The binder covers a surface of a BFN domain-containing protein made up of an exposed strand edge, a hydrophobic patch beside it, one face of a helix and a stretch near the C-terminus. Nothing here comes from experiment: the structures and the effects on binding are all computational predictions.

Target sequence: MDHEAEIRGIGISWCESGMATPVVLLTAKDRYVPIFISPDQAQSIQFELQGERSTRPLTHDLLLEIITELGGALDKIIVDDLSGGTFYAKIHLQRYIDGNSHPFAFDARPSDAIALAVRADCPILLSESVLDAAGQSIGDFILQEFGSTGWE

Starting binder, a 72-residue minibinder: MSKEALEEVKKILEEVIKPGEGEIKMSFFILKNGRVYIEISMKNVSSENVQKLMDKFIDVAEKYKADIIFKI

A model of the two together, with the target as the first chain:
Amino acid sequence: MDHEAEIRGIGISWCESGMATPVVLLTAKDRYVPIFISPDQAQSIQFELQGERSTRPLTHDLLLEIITELGGALDKIIVDDLSGGTFYAKIHLQRYIDGNSHPFAFDARPSDAIALAVRADCPILLSESVLDAAGQSIGDFILQEFGSTGWE
Amino acid sequence: MSKEALEEVKKILEEVIKPGEGEIKMSFFILKNGRVYIEISMKNVSSENVQKLMDKFIDVAEKYKADIIFKI
């Protein structure tokens, strides 16, 4: 069973190696899945989330344009596997050719799939197996926000 | 989570985001695995300033073993 996810945010997370790396944090079913990504991938997602327009297309803008010009339309993306510490995703799209629609699924890095999904405004999903393997719940007694006034 | 990490994050936010360059709210949450996320909610903050913050927060995350998330 696949669960609709939301992007909680983009940020910086500490790794086991002691290094910090950009991360996209997904949430579904009150669980959080951090996915480590490259700086360029983080920028690509961040620009689209902020509604920023670049004078030159980013790679993901070009990729979506190519898909669209070839008659494709994204249906959804799903982060559906975690193996050897690496997350995997699929991009699901339909291609319209001569009055017929043909379904396709492509293997992708989650960062690329997410970057396309935010641009296409299509659903982002997490498989139940990924949620079970990597999903993290909020601790019971620490779920409190400190308002901005608490920091001034 | 250490108070030193929160104070460093606040200092950096004030250095990068000048008055009138956006609205910032800071919160945090802890996951059951013990990871602490410092959540920074932003409104009307330029993408350039977000990138400056990300660059500066790499050192904070490494020094304090902290996780920092920017929420649109």
């Amino acid at each position: 069973m696949d669960h609709e996810a939301e992007i909680r945010g983009i940020g910086i997370s500490w790794c086991e190696s002691g290094m910090a790396t950009p991360v996209v944090l997904l949430t579904a079913k009150d669980r959080y899945v951090p996915i480590f990504i490259s700086p360029d991938q983080a920028q690509s997602i961040q620009f689209e989330l902020q509604g920023e327009r670049s004078t030159r297309p980013l790679t993901h803008d070009l990729l979506l344009e190519i898909i669209t010009e070839l008659g494709g339309a994204l249906d959804k993306i799903i982060v559906d596997d975690l193996s050897g510490g690496t997350f995997y995703a699929k991009i699901h799209l339909q291609r319209y050719i001569d009055g017929n629609s043909h379904p396709f699924a492509f293997d992708a890095r989650p960062s690329d799939a997410i970057a396309l999904a935010v641009r296409a405004d299509c659903p982002i999903l997490l498989s139940e197996s990924v949620l079970d393997a990597a999903g993290q719940s909020i601790g019971d007694f620490i779920l409190q926000e400190f308002g901005s006034t608490g920091w001034e | 989570m250490s108070k030193e990490a929160l104070e460093e994050v606040k200092k950096i936010l004030e250095e990068v985001i000048k008055p009138g360059e956006g609205e910032i709210k800071m919160s945090f949450f802890i996951l059951k695995n013990g990871r602490v996320y410092i959540e920074i909610s932003m409104k009307n903050v330029s993408s350039e300033n977000v990138q400056k913050l990300m660059d500066k927060f790499i050192d904070v995350a490494e020094k304090y073993k902290a996780d920092i998330i920017f929420k649109i």

At the start, the binder's third strand pairs with the target's strand edge through backbone hydrogen bonds, Ile68 to target Ile12 and Phe70 to target Ile10. Its second helix lies across target Ile12, Gln46 and Phe47, while its first strand runs beside target Ser137 to Gly139. Each round swaps binder residues in the running best, and the contact partners named belong to the target.

Round 1 puts leucine in place of Asn33, aspartate in place of Glu39 and arginine in place of Lys65, whose partners are Gln136, Arg8 and Trp14 respectively. The modelled interface deteriorates. Asp39 keeps the salt bridge and Arg65 the packing, but Leu33 has no lasting partner. Nearby backbone bonds to target Ser137 and Gly139 disappear, which may contribute.

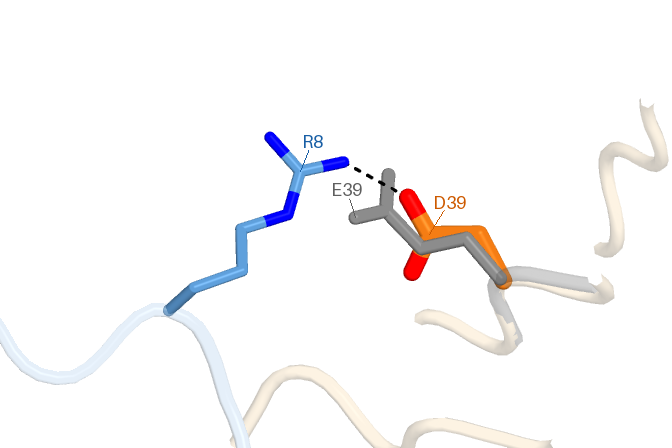
Aspartate in place of Glu39 beside target Arg8, with the old side chain gray, the new one orange and target residues blue. The close-ups each come from a single predicted structure, whose polar contacts are dashed; the discussion ignores those that don't recur across predictions.

Round 2 tries asparagine in place of Ile30, backbone-bonded to Gly139, and phenylalanine in place of Lys65, which rests on Trp14. Here the modelled interface deteriorates. The pose shifts: Asn30 pairs with Leu143 and Gln144, and binder Lys32 leaves Ser137. Phe65 still meets Trp14. The rearrangement may be costly, but neither swap is isolated.

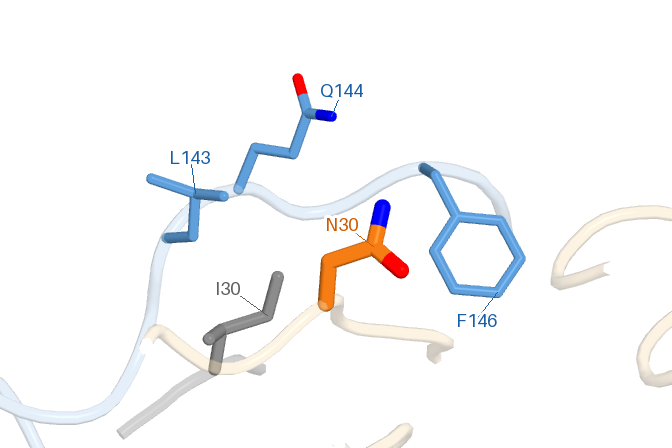
Asparagine in place of Ile30 near target Leu143, Gln144 and Phe146, with the old binder laid onto the new pose.

Round 3 brings glutamate in place of Lys25, which has no stable partner, alanine in place of Ser47, against Phe47 and Glu52, and tyrosine in place of Ile58, against Ile12. The modelled interface improves, and all three swaps enter the running best. Tyr58 spans Ile12, Ala20 and Pro22, Ala47 adds a backbone hydrogen bond to Gln46, and Glu25 grazes Phe146 to Ser148. Binder Lys32 trades Ser137 for a salt bridge with Asp140. A flat ring covering more hydrophobic surface is a plausible benefit, though the swaps share the credit.

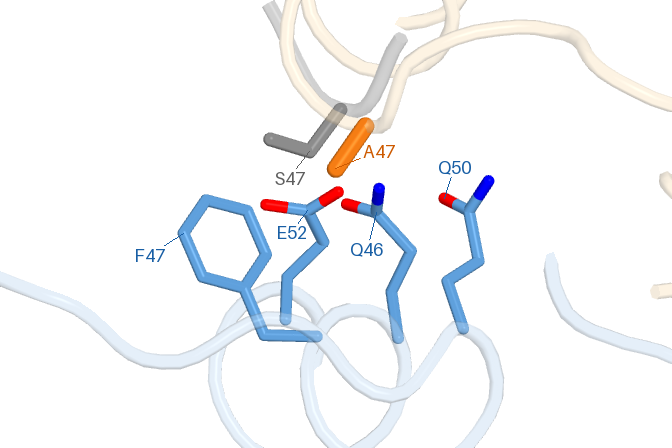
Alanine in place of Ser47, with target Gln46, Phe47, Gln50 and Glu52.

Round 4 places tryptophan at two sites, in place of Leu6, which has no regular contact, and in place of Val50, which touches Gln46 and Gln50. The modelled interface holds level, so neither is kept. Trp6 brushes Gly147 and Thr149, and Trp50 spreads over Ala42, Gln43, Gln46 and Phe47. The loss of binder Ala47's bond to Gln46 may offset the added coverage.

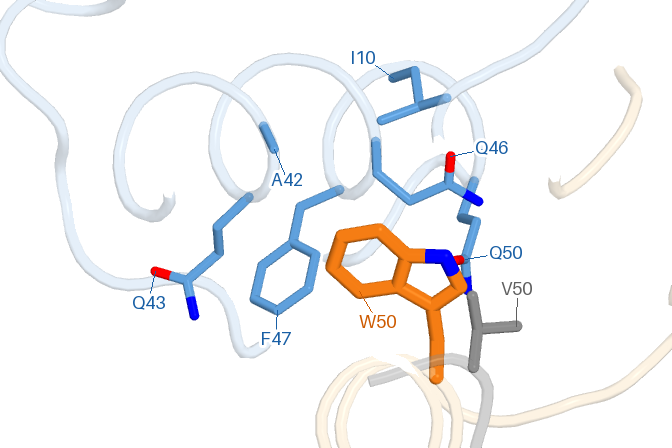
Tryptophan in place of Val50, with target Ala42, Gln43, Gln46 and Phe47.

Round 5 has aspartate in place of Glu23, near the like-charged Glu152, methionine in place of Tyr58, on Ile12, Ala20 and Pro22, and asparagine in place of Ala66, backbone-bonded to Trp14. The modelled interface deteriorates sharply. Asp23 has no partner, Met58 misses Pro22, and Asn66 loses the backbone bond. Thinner hydrophobic cover and a frayed strand pairing could both be responsible.

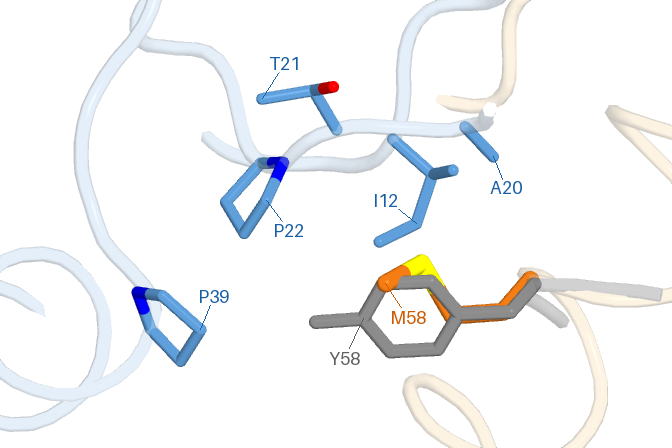
Methionine in place of Tyr58, with target Ile12, Ala20 and Pro22.

Round 6 uses valine in place of Ile24, which lies on Trp151, and in place of Ile30, which skims Phe141, Ile142 and Gln144. The modelled interface is essentially unchanged. Val24 keeps Trp151, and Val30 forms a backbone bond with Ile142. Both residues are branched and suit strands, so one carbon fewer probably matters little.

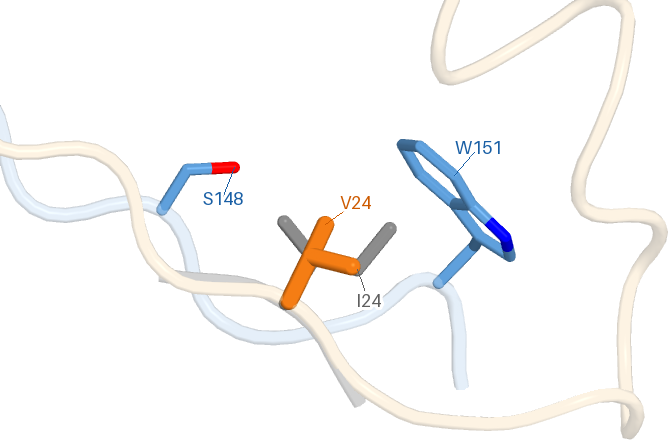
Valine in place of Ile24, with target Ser148 and Trp151.

Round 7 sets phenylalanine in place of Leu31, against Phe141, and leucine in place of Phe70, paired with Ile10. There is no real change in the modelled interface. Phe31 meets Tyr32, Gln136 and Ile138, while binder Lys32 loses Asp140, perhaps an even trade. Leu70 keeps the pairing, as a backbone interaction can with many side chains.

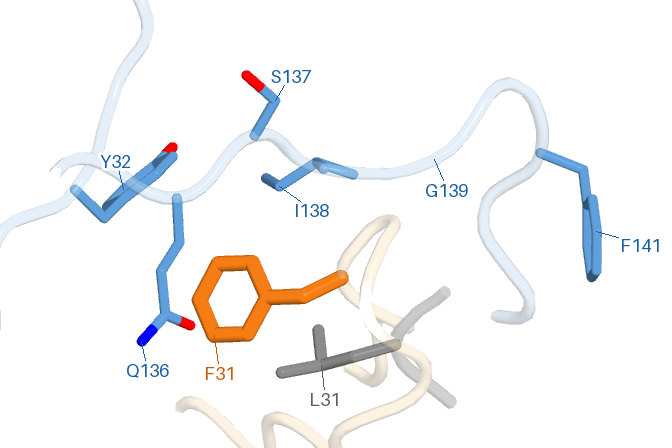
Phenylalanine in place of Leu31, with target Tyr32, Gln136, Ile138 and Phe141.

Round 8 introduces leucine in place of Ile17, on Trp151, and serine in place of Phe57, on Ile12. The modelled interface stays about the same. Both new residues retain those partners. Since even small, polar serine serves here, the ring at binder position 57 seems to contribute little.

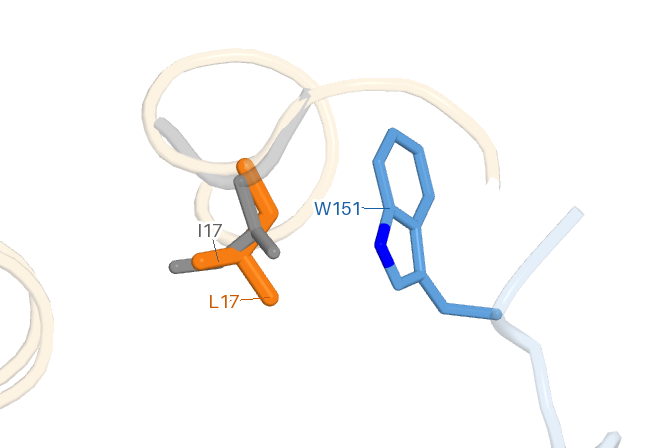
Leucine in place of Ile17, beside target Trp151.

Round 9 combines methionine in place of Ile17 and lysine in place of Ile24, both on Trp151, with valine in place of Phe29, on Leu143. The modelled interface neither gains nor loses. Met17 lets go, Lys24 stays against Trp151, and Val29 only grazes Ile142 and Leu143. These contacts with the target's tail appear to bear little weight.

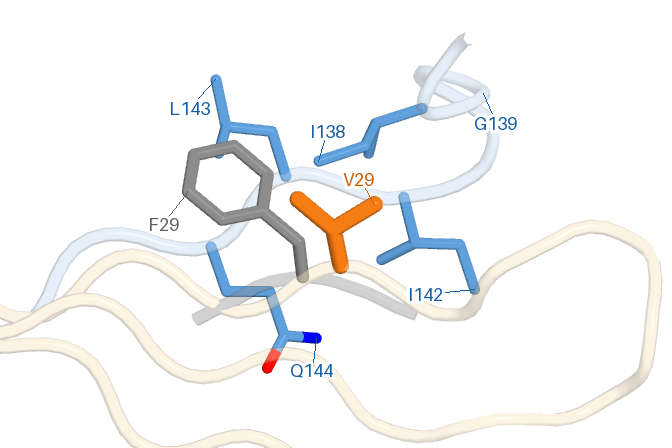
Valine in place of Phe29, with target Ile142 and Leu143.

Round 10 puts leucine in place of Met54, over Gly11 and Ile12, and tryptophan in place of Tyr58, over Ile12, Ala20 and Pro22. The result is a modelled interface that deteriorates. Leu54 keeps its partners, and Trp58 even adds Pro39 and a hydrogen bond to the Ala20 backbone. The contacts do not explain the decline, although branching or bulk might fit this patch poorly.

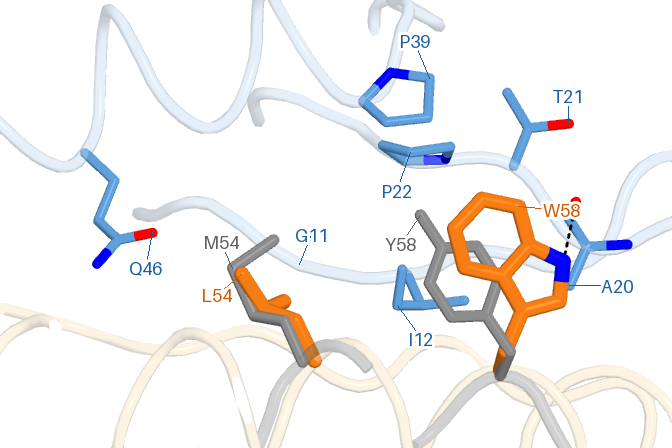
Leucine in place of Met54 and tryptophan in place of Tyr58, with target Gly11, Ile12, Ala20, Pro22 and Pro39.

Round 11 takes histidine in place of Tyr37, on Leu25, arginine in place of Gln51, which touches Gln43 and Phe47 and hydrogen-bonds to Gln46, and tryptophan in place of Met54, on Gly11 and Ile12. The modelled interface deteriorates. Trp54 extends to Ile10, Pro22 and Ala42, but His37 makes only glancing contact and Arg51 nothing steady. Binder Val45 and Ala47 also lose hydrogen bonds to the target helix, suggesting that the hold there loosens.

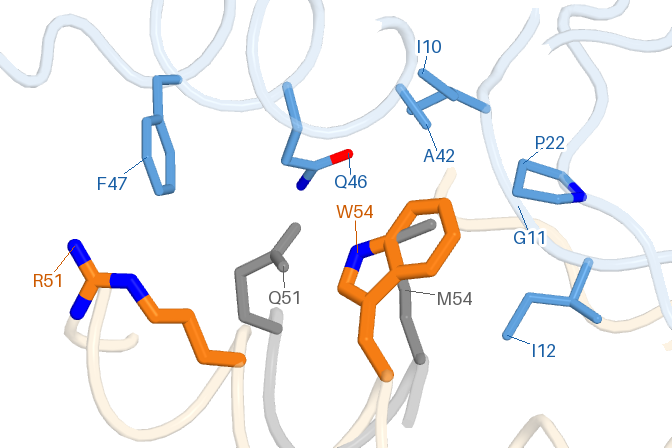
Arginine in place of Gln51 and tryptophan in place of Met54, with target Ile12, Pro22, Ala42, Gln46 and Phe47.

Round 12 tries tryptophan in place of Phe29, on Leu143, methionine in place of Glu62, which lies on Met19 and bonds to the Ala20 backbone, and glutamine in place of Asp67, hydrogen-bonded to Ser13. The modelled interface comes out much as before. Trp29 finds Phe141, Met62 covers Gly18 to Ala20, and Gln67 rests on Ser13. Packing may compensate for the two lost hydrogen bonds.

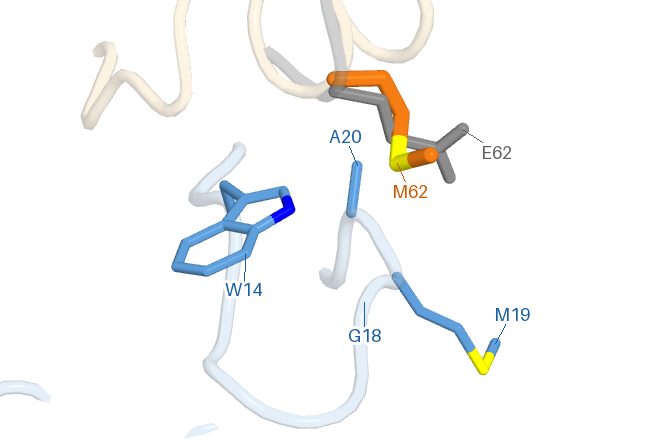
Methionine in place of Glu62, with target Gly18, Met19 and Ala20.

Round 13 has tyrosine in place of Phe28, paired with Gln144, arginine in place of Ala47, which meets Gln46, Phe47 and Glu52, and glutamate in place of Asp67, bonded to Ser13. With these the modelled interface deteriorates. Tyr28 moves to Phe146, Arg47 exchanges the Gln46 bond for bonds to the backbones of Phe47 and Glu52, and Glu67 keeps Ser13. These contacts reveal no clear cause.

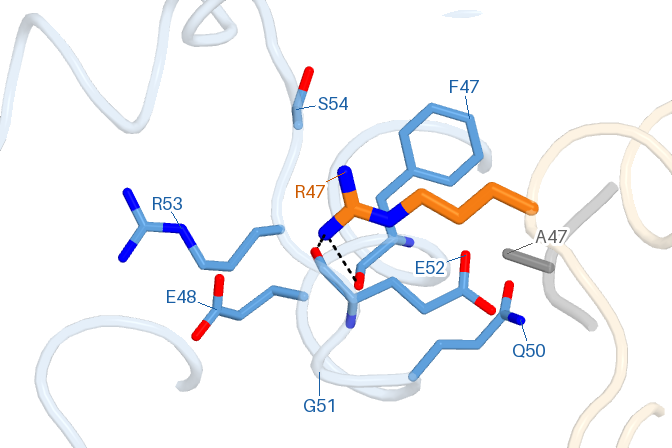
Arginine in place of Ala47, with target Phe47, Gln50 and Glu52.

Round 14 repeats tyrosine in place of Phe28, at Gln144, and arginine in place of Ala47, at the target helix, now with asparagine in place of Glu25, which grazes Phe146 to Ser148. The modelled interface holds steady. Tyr28 and Arg47 behave as before, and Asn25 brushes Ser148. The comparison points to Glu67 as the earlier liability, unless Asn25 offsets a cost of the shared pair.

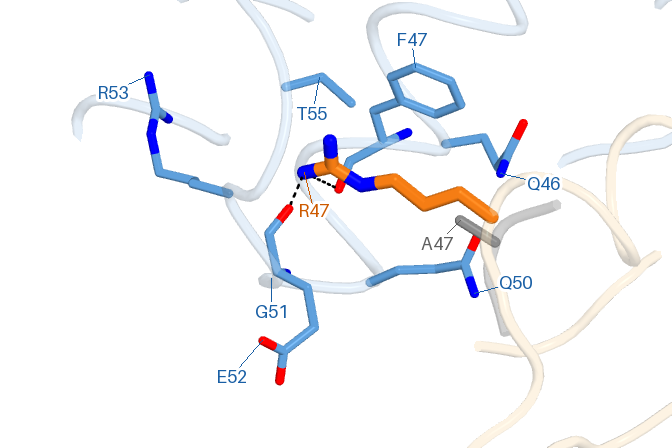
Arginine in place of Ala47, with target Gln46, Phe47 and Glu52.

Round 15 sets alanine in place of Ile17, on Trp151, and tyrosine in place of Gln51, on Gln43, Gln46 and Phe47. The modelled interface deteriorates. Ala17 still reaches Trp151, but Tyr51 lies against Pro39 and Gln43, and binder positions 47 and 51 both lose their bonds to Gln46. As with arginine at 51, a weaker hold on the target helix is a likely factor.

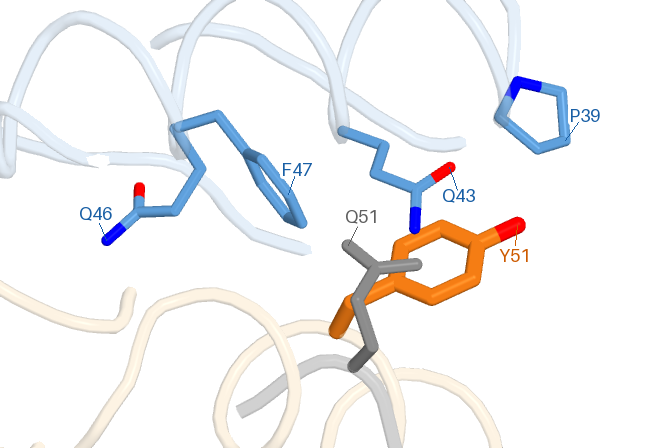
Tyrosine in place of Gln51, with target Pro39, Gln43, Gln46 and Phe47.

Round 16 brings tyrosine in place of Ile17, on Trp151, isoleucine in place of Glu21, just brushing Trp151, and tryptophan in place of Tyr58, on Ile12, Ala20 and Pro22. The modelled interface deteriorates here too. Tyr17 adds a bond to the Glu152 backbone, and Ile21 has no partner. Trp58 covers the same patch, but binder Met54 loses Gly11 and Ile12. Both designs with Trp58 decline, hinting that it is too bulky, though it is never tested alone.

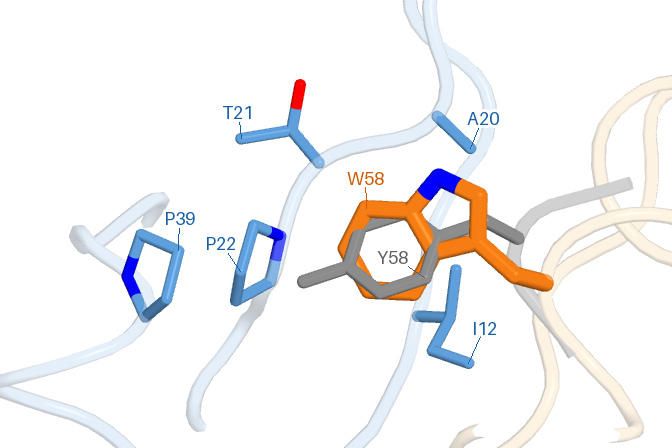
Tryptophan in place of Tyr58, with target Ile12, Ala20 and Pro22.

Round 17 puts isoleucine in place of Phe29, on Leu143, and valine in place of Ala61, in light contact with Ile12, Ser13, Trp14 and Ala20. The modelled interface improves, making this the running best. Val61 packs against all those residues, plausibly filling space that alanine leaves. The pose shifts, with Ile29 on Arg8 and Tyr32, and binder Ile30 paired again with Gly139. Either swap, or both, could account for the gain.

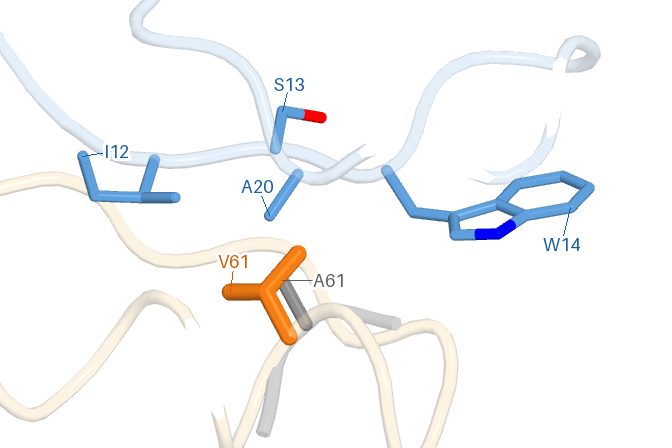
Valine in place of Ala61, with target Ile12, Ser13, Trp14 and Ala20.

Round 18 uses valine in place of Phe28, now without a stable partner, leucine in place of Ile29, on Arg8 and Tyr32, and leucine in place of Phe57, which skims Ile12. The modelled interface deteriorates. The pose moves, taking Val28 to Phe146 and Leu29 to Phe141, while Leu57 still skims Ile12. Binder Ile30 loses Gly139 and Leu31 loses Tyr32 and Gln136, so displacement of the first strand may be the cost.

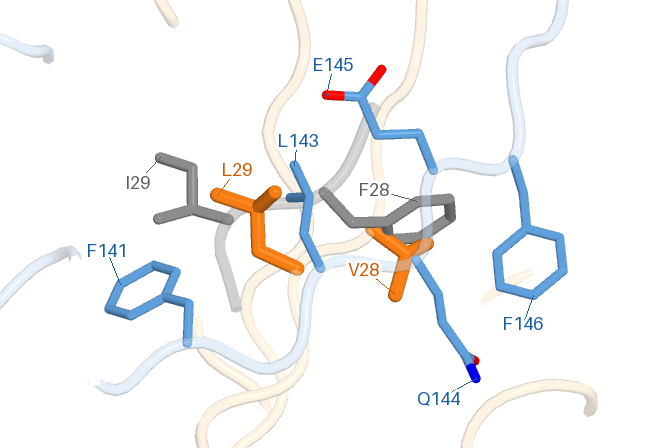
Valine in place of Phe28 and leucine in place of Ile29 near target Phe141, Leu143 and Phe146, with the old binder laid onto the new pose.

The best design overall is that of round 17, carrying Glu25, Ile29, Ala47, Tyr58 and Val61. Its interface is predicted with confidence and improves on the starting model.

Its sequence: MSKEALEEVKKILEEVIKPGEGEIEMSFIILKNGRVYIEISMKNVSAENVQKLMDKFYDVVEKYKADIIFKI

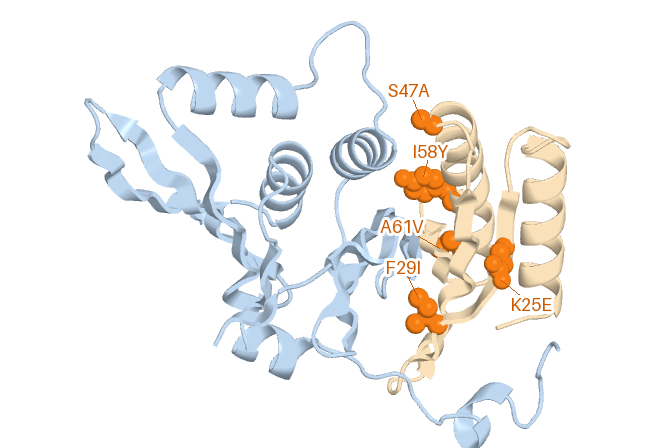
The whole final complex, with the target pale blue, the binder pale orange and side chains that differ from the start as orange spheres.

For this target, the predictions favor a binder strand that pairs through positions 66, 68 and 70 with target Trp14, Ile12 and Ile10. Beside it, the patch around target Ile12, Ala20 and Pro22 is best served by hydrophobic side chains of matched size: methionine at 54, tyrosine at 58 and valine at 61. Against the target helix, they favor glutamine at 51, hydrogen-bonded to Gln46, with alanine at 47. On the first strand, isoleucine at 29 and leucine at 31 lie against target Tyr32, while binder Glu39 supplies a salt bridge to Arg8.

The predictions argue against tryptophan or methionine at 58, arginine or tyrosine at 51, and changes that break the backbone pairing along the target's strand edge. Extra bulk at 50 and new contacts with the target's far tail bring no evident gain. Because every round combines swaps, these preferences are inferences about individual positions.